An arginine on one of the target's helices marks this site, offering a charged tip and a long aliphatic stem beside a nonpolar patch. The target is a ribosomal protein eL8/eL30/eS12/Gadd45 domain-containing protein from an Alphaproteobacteria bacterium. Every structure here is predicted, and every binding outcome is inferred from those models without measurement.

Target sequence: MVKHPKHRKHKPRAQLVRCVPIPDGRVVLDLSEKLPVPQSLWIGEHPDVWERMHRHDAFSAWFGYAVDASSLIRQGEHAYREAALRHISLAQKARDLVLGYEDVMRALTFKQLDCVIIATDAGASDASKIRANTAHASISCHSFGTRATLGAAVGRHAQVFLGVRSGAFAEKIDYYIQRNTRFMLHLSL

Starting minibinder, 65 residues: MTEEEQYEKDYKELIKISKKLIELMEKDDPEFVKILVKLGEKYGEMLLDPELEDIPLPIIAGVKN

Backbone model:
């Protein structure tokens, strides 16, 4: 195929999630983007797009058979949750995390963080203070995971408060948690 | 018509259809589903070209059999 320099792009395809059919008749998310299937659907990750696709049964219209949009939404929630936890683990190994209430509060004071994570089962008083400080500093603050799942990600029994230092890990972790949260909202409906 | 001229014509039509898809989706107009299927049937291969400039869609490329 002849390349058309006027329309050539220099970046990989971003902001899209690939949906592909598999032999058992289901549709799944292909986050690797490497499955060699001819019939696929690339869809934006924004929840409003997914809600409209679900509401109007657009997945079924595209694939030509009944597709369970709720299953795809559950897959999205799971995939982004696991990606967030993996990147938290990698950030810990890279020493890009700050762990615990006091150290996170200190790092916030010195503007050393781009992202803060609070376990969903955190105590309300400490969580409220962390949220207020992140709001003042205009950095992302997420309620994500539990003390058990965050603990496992960082090699501890439990972990309630995490700060992510400025850099590429903070950007990726923030991205994956935001996407996970958006898919979770659709599951609660 | 040369291959390059046909490609440019198809690209312009793809942009036009993509803008209509976005408009209908923003209105939550179910007619967007028909436009989506048309886009995939007619321009799915072009949309999946990894070297093609990103089209500002909240949705979609695919090859429909």
């Amino acid at each position: 195929m002849v390349k058309h320099p006027k329309h050539r792009k220099h970046k990989p395809r971003a902001q899209l999630v690939r949906c592909v059919p598999i032999p058992d008749g289901r549709v799944v998310l292909d986050l690797s983007e490497k499955l060699p299937v001819p019939q696929s659907l690339w869809i934006g990750e924004h929840p409003d797009v997914w809600e409209r696709m679900h509401r109007h049964d657009a997945f079924s219209a595209w694939f030509g058979y009944a597709v369970d949009a709720s299953s795809l939404i559950r897959q999205g929630e799971h995939a982004y949750r696991e990606a967030a936890l993996r990147h938290i683990s990698l950030a810990q190994k890279a020493r890009d995390l700050v762990l615990g209430y006091e150290d996170v509060m200190r790092a916030l004071t010195f503007k050393q963080l781009d992202c803060v994570i609070i376990a969903t089962d955190a105590g309300a008083s400490d969580a409220s203070k962390i949220r207020a400080n992140t709001a003042h500093a205009s950095i992302s603050c997420h309620s994500f995971g539990t003390r058990a799942t965050l603990g496992a990600a960082v090699g501890r029994h439990a972990q309630v408060f995490l700060g992510v230092r400025s850099g590429a890990f903070a950007e990726k972790i923030d991205y994956y948690i935001q996407r996970n949260t958006r898919f979770m909202l659709h599951l609660s409906l | 018509m040369t291959e390059e001229e046909q490609y440019e014509k198809d690209y312009k039509e793809l942009i036009k259809i993509s803008k209509k898809l976005i408009e209908l989706m923003e209105k939550d107009d179910p007619e967007f589903v028909k436009i989506l299927v048309k886009l995939g049937e007619k321009y799915g291969e072009m949309l999946l070209d990894p070297e093609l400039e990103d089209i500002p869609l909240p949705i979609i490329a695919g090859v429909k059999n």

In the starting model, binder Met25 and Phe32 rest against that arginine, Arg52. The binder's first helix meets the target's basic N-terminal loop, while binder Ile59 and Ile60 lie against the target's 40–43 strand. Each candidate makes swaps in the current lead, initially this starting binder.

What does M25F+L47F+I59L do to the interaction? It tightens it in the prediction, and this candidate becomes the current lead. Binder Phe25 keeps methionine's contacts with target Val49 and Arg52, while Phe47 loses a backbone hydrogen bond to target Arg13. Binder Leu59 gains one to target Gly44, and its neighbour Ile60 takes over the packing against target Ile43 and Met53. No single swap can be credited.

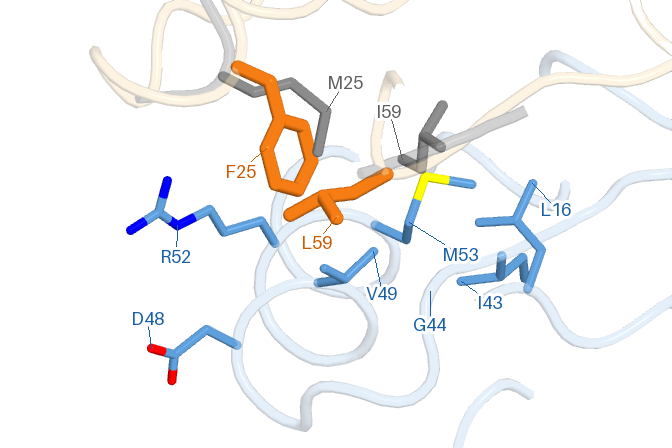
I59L and M25F, with old side chains gray, new ones orange and target residues, including Gly44, Val49 and Arg52, blue. Throughout, dashed lines are the polar contacts of just the one model drawn; some don't hold up in repeat predictions, and the text doesn't count them.

Is it true that F25Y+P58K+L59R would impair recognition? True, predicted recognition suffers. Binder Tyr25 preserves the old contacts, but Lys58 finds no steady partner, and Arg59 leaves target Gly44 and Val49 for Trp42 as the pose shifts. A charge may be unwelcome beside that nonpolar valine.

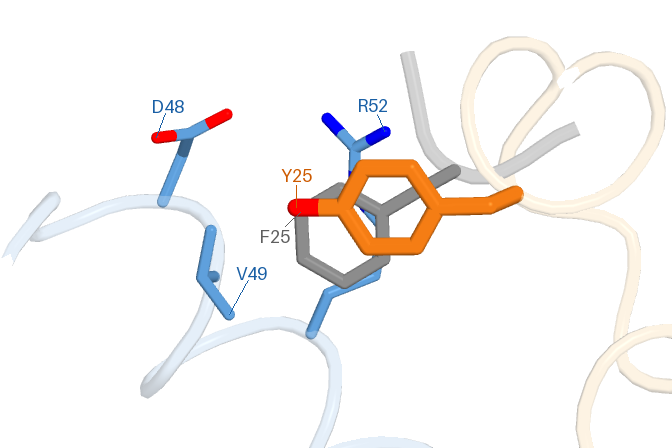
F25Y beside target Asp48, Val49 and Arg52.

Is F25A neutral as far as binding goes? No, it is predicted to be highly detrimental. The ring that lay against target Val49 and Arg52 shrinks to a methyl group, and the binder can no longer be placed reliably. This patch seems to need nonpolar bulk.

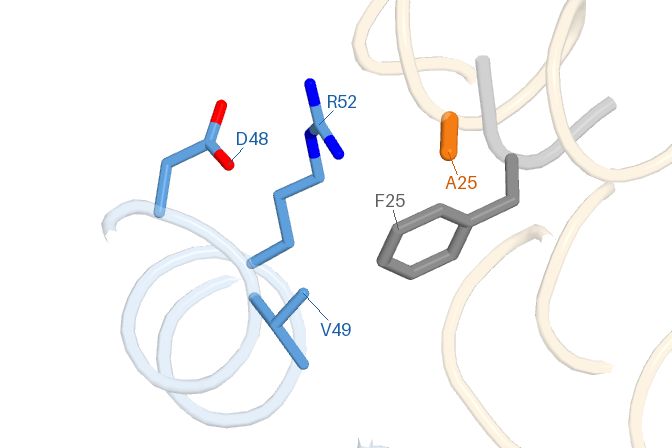
F25A with target Asp48, Val49 and Arg52.

Would L36R+L48P+L59D make a stronger or weaker binder? Much weaker, as modelled, and in a different pose. Binder residue 36 trades packing against target Leu41, Met53 and Trp62 for a salt bridge to target Glu33. Binder Pro48 and Asp59 make no lasting contact. Losing three leucines probably strips away much of the hydrophobic interface.

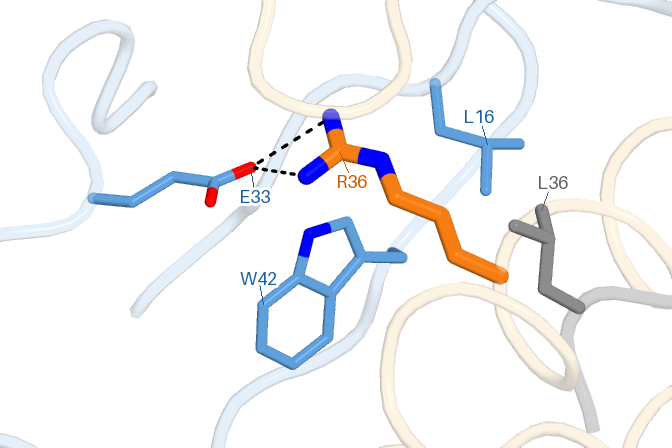
L36R with target Leu16, Glu33 and Trp42, the old binder superimposed on the new pose.

How does D28Y+L59Q+I60L affect the interaction? It is predicted to loosen it greatly, leaving no trustworthy pose. The swaps remove the charge that pairs binder Asp28 with target Arg55, put a polar group where leucine met target Val49, and reshape the side chain against target Ile43 and Met53. Their effects cannot be separated.

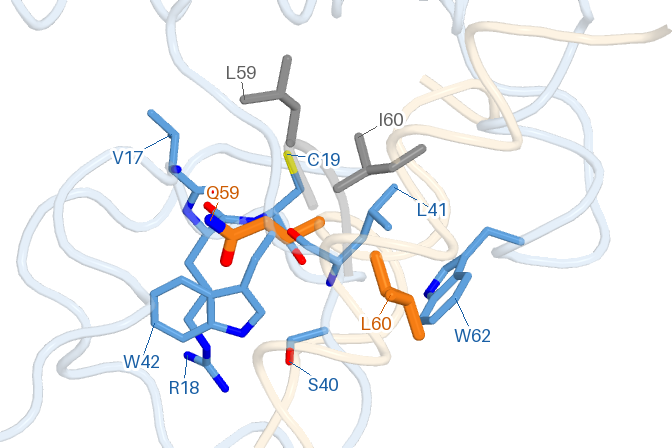
L59Q and I60L overlaid on the earlier pose, near target Leu41, Trp42 and Trp62.

Would E51F impair recognition of the target? No, computed recognition stays steady, and the current lead is kept. Binder Glu51 only grazes target His7 and Arg8, and phenylalanine does likewise while also brushing His10. Neither side chain appears to contribute much here.

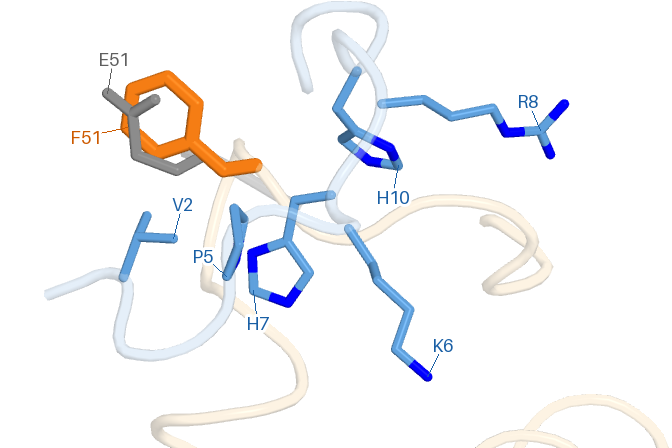
E51F near target His7, Arg8 and His10.

Is D28Y+P58Y+V63E a neutral change? No, it is very detrimental in the prediction, which finds no convincing placement. Previously, binder Asp28 bonded to target Arg55 and His56, binder Pro58 skimmed target Leu16, and binder Val63 paired backbones with target Ser40. The lost salt bridge or a disturbed strand could be responsible.

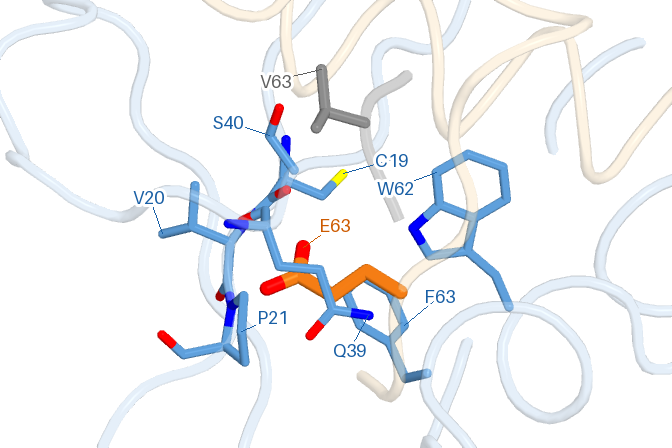
V63E overlaid on the earlier pose, near target Gln39, Ser40 and Trp62.

Is the binder stronger or weaker with Y7I+F25M+E51V? Neither; predicted binding is comparable despite a shifted pose, and the swaps are not kept. Binder Ile7 still meets target His4, while Val51 gives up only glancing contacts. Binder Met25 covers target Val49 and Arg52 as phenylalanine does, suggesting that a ring is not essential.

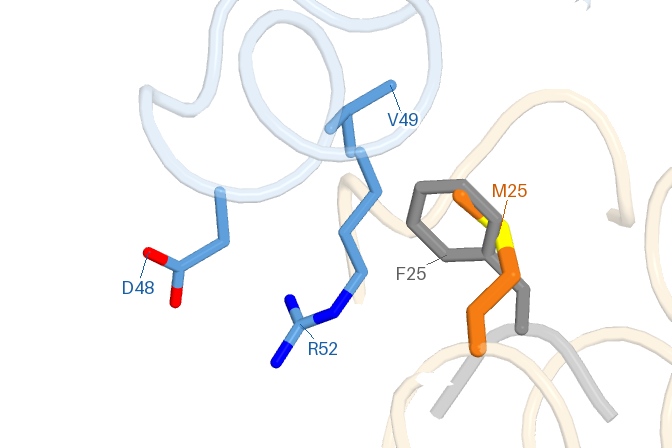
F25M beside target Asp48, Val49 and Arg52.

What happens to the interaction with D28G+F32L+G62V? It loosens sharply in the model, and the pose becomes uncertain. The binder loses its carboxylate for target Arg55 and its ring against target Met53, His56 and Ala58. Valine may also crowd the target strand that binder Gly62 lightly touched, so there are several plausible causes.

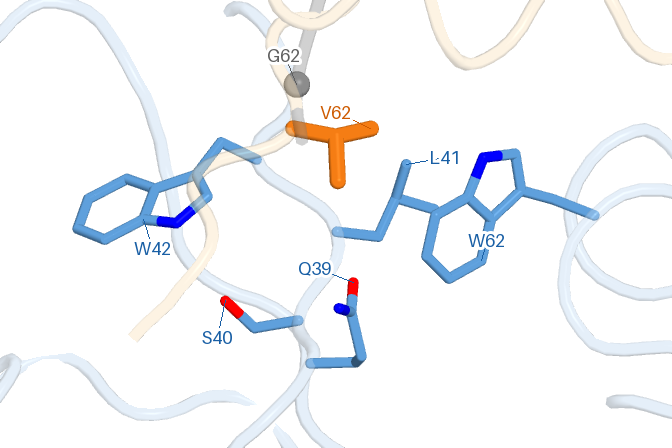
G62V with target Ser40, Leu41, Trp42 and Trp62.

Is it true that F47N+L52F+L59S would harm recognition? True, and the predicted harm is large. Binder Asn47 settles against target Leu16, but Phe52 has no regular partner and Ser59 loses target Gly44 and Val49 as the pose shifts. Serine is probably too polar and small to stand in for leucine, though it is not tested alone.

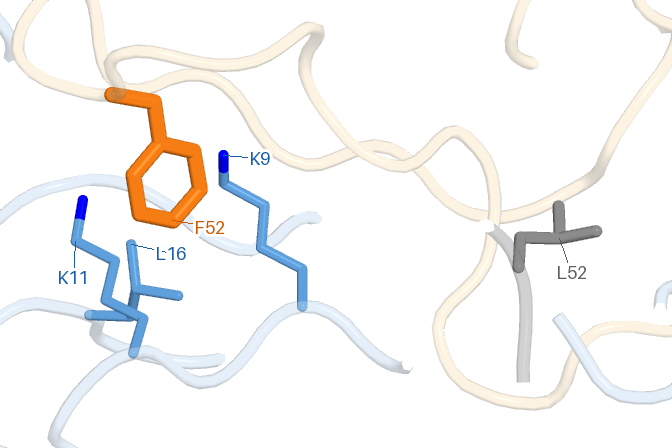
L52F with target Lys9, Lys11 and Leu16, the old binder superimposed on the new pose.

Is G62S neutral for binding? No, it is computed to be detrimental. Binder Gly62 brushes target Ser40, Leu41, Trp42 and Trp62, whereas serine reaches only Leu41. Binder Lys64 also loses its hydrogen bond to the backbone of target Trp62. There may be little room for a side chain here.

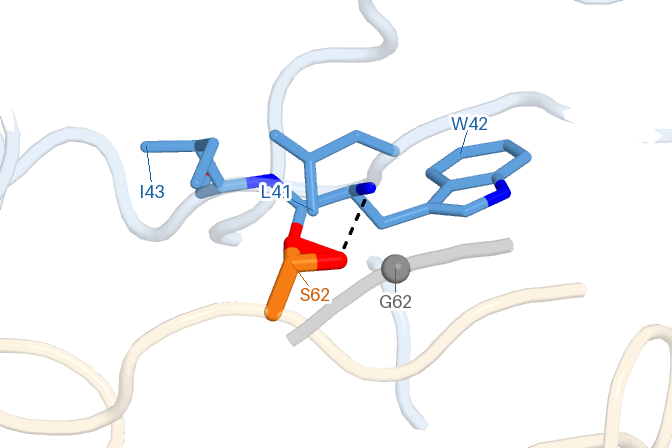
G62S with target Leu41, Trp42 and Ile43, the old binder superimposed on the new pose.

Would E4D give a stronger or weaker binder? Neither; expected binding is much as before, and the current lead stands. Binder residue 4 has no stable target contact in either model, so shortening it while keeping its charge apparently costs little.

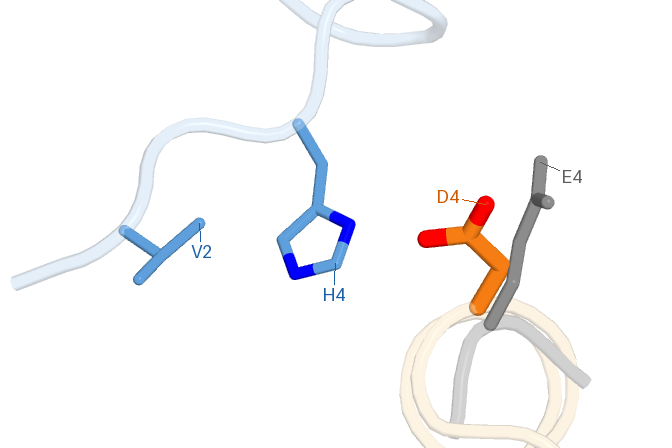
E4D near target Val2 and His4.

What does F25Q+D28S+L36Y do to the interaction? It loosens it severely in the prediction, with no dependable pose. Binder residue 25 turns polar beside target Val49, and residue 28 loses its charge for target Arg55. A larger tyrosine also replaces the leucine nestled among target Leu41, Met53 and Trp62. Any of these could contribute.

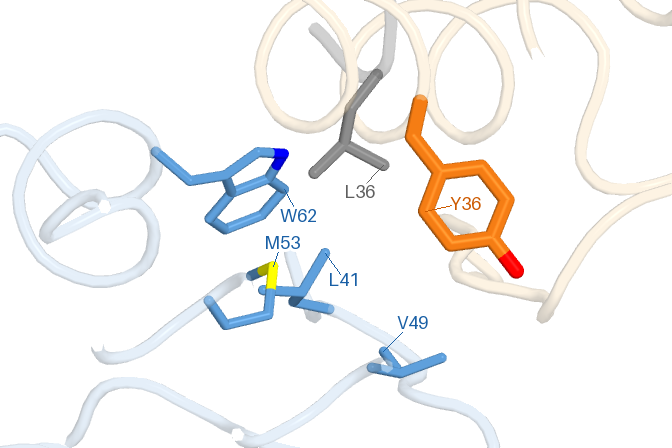
L36Y among target Leu41, Val49, Met53 and Trp62.

Would Q6K+V33A+L48Y impair recognition? Yes, modelled recognition declines. Binder Lys6 makes no steady contact, and Ala33 still reaches target Ala58. Binder Tyr48 stays against target Trp42 and adds a hydrogen bond to it, but loses leucine's packing and backbone bond with target Arg13. That trade, or the smaller residue 33, may explain the decline.

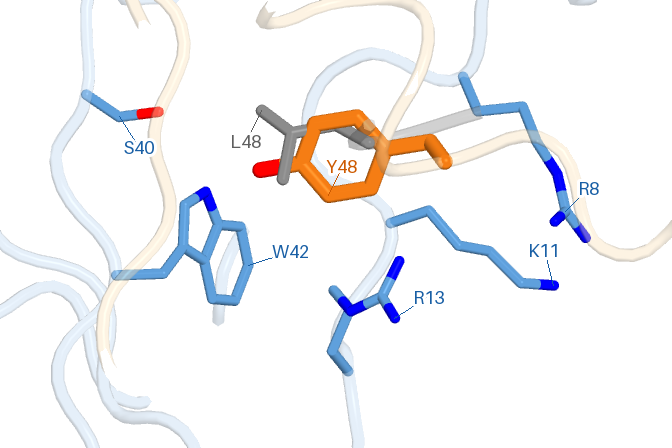
L48Y near target Arg13, Ser40 and Trp42.

Is I17L+F32W+L57E a neutral change? No, it is predicted to be beneficial, and it becomes the current lead. Binder Trp32 retains target Met53, His56 and Ala58, adding packing against Arg52 and a hydrogen bond to His56. Binder Asp28 gains a salt bridge to target Arg52, binder residue 57 moves from target Pro12 to Ala14, and binder Leu17 stays off the interface. The broader indole ring is a plausible cause, but no candidate isolates it.

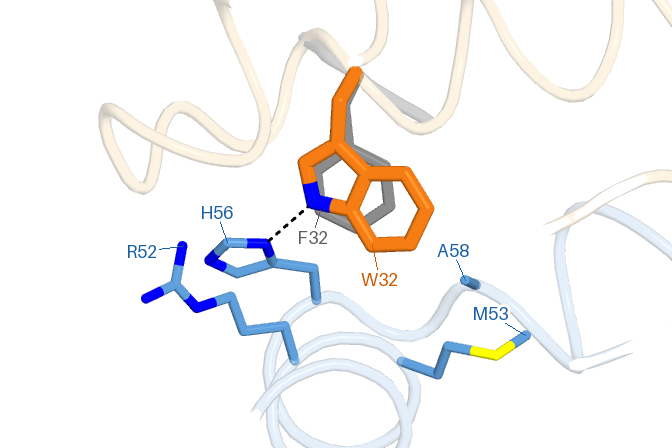
F32W against target Arg52, Met53, His56 and Ala58.

Does F25Q leave a stronger or weaker binder? Far weaker, by prediction, with no credible docked arrangement. Glutamine is about as long as the tolerated methionine, so the patch at target Val49 and Arg52 appears to need nonpolar character as well as size.

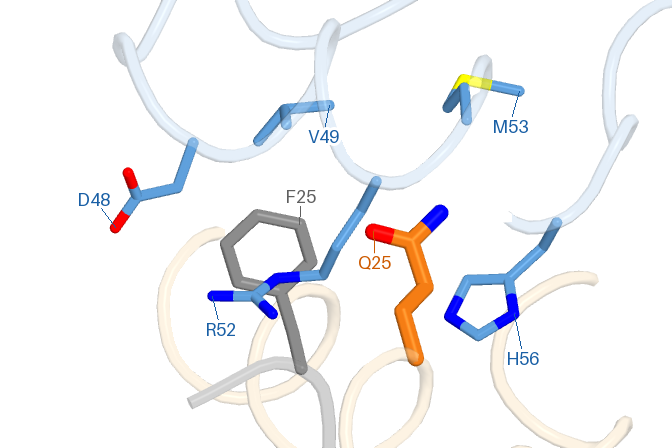
F25Q near target Val49, Arg52 and Met53.

How does L59I affect the interaction? It tightens the modelled interaction, and the swap is kept. Like leucine, binder Ile59 bonds to the backbone of target Gly44 and rests against His46 and Val49. Binder Asp28 gains packing against target Arg52, but the contacts at position 59 itself do not explain the improvement.

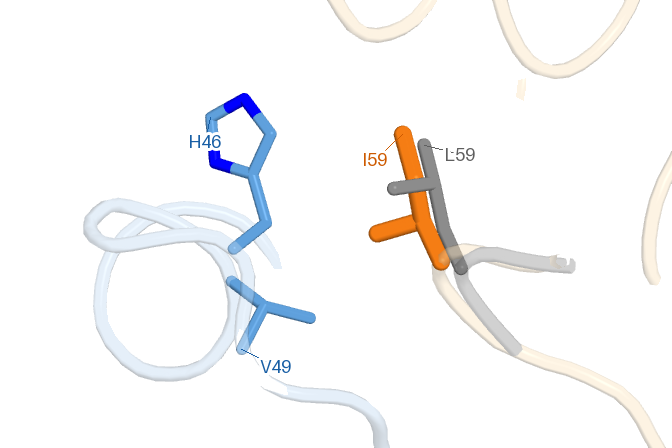
L59I beside target His46 and Val49.

That candidate is the best overall, with a confidently modelled interface and far better predicted binding than the start. It carries I17L+M25F+F32W+L47F+L57E, position 59 having returned to isoleucine.

Final sequence: MTEEEQYEKDYKELIKLSKKLIELFEKDDPEWVKILVKLGEKYGEMFLDPELEDIPEPIIAGVKN

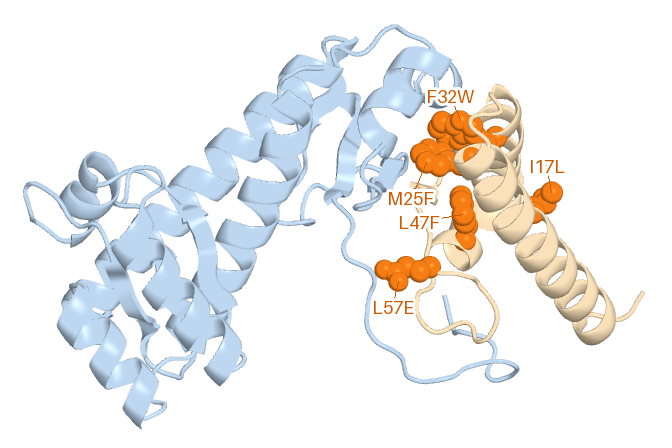
The final complex, with the target pale blue, the binder pale orange and side chains that differ from the start as orange spheres.

The predictions favor a binder that surrounds target Arg52 and covers the nonpolar surface beside it. Binder position 25 needs a sizeable hydrophobic side chain, phenylalanine or methionine, and position 59 prefers an aliphatic one, with isoleucine ahead of leucine in the final setting. Glycine suits binder position 62, between residues that pair backbones with the target strand. Combined swaps give more tentative support to tryptophan at binder position 32, aspartate at 28 for target Arg52, Arg55 and His56, and leucines at binder positions 36 and 48 against the target's tryptophans.

Binder positions 4, 7 and 51 tolerate the swaps tried. The predictions argue against alanine or glutamine at 25 and a side chain at 62 and, less directly, against polar or charged residues at 59 and loss of the negative charge at 28.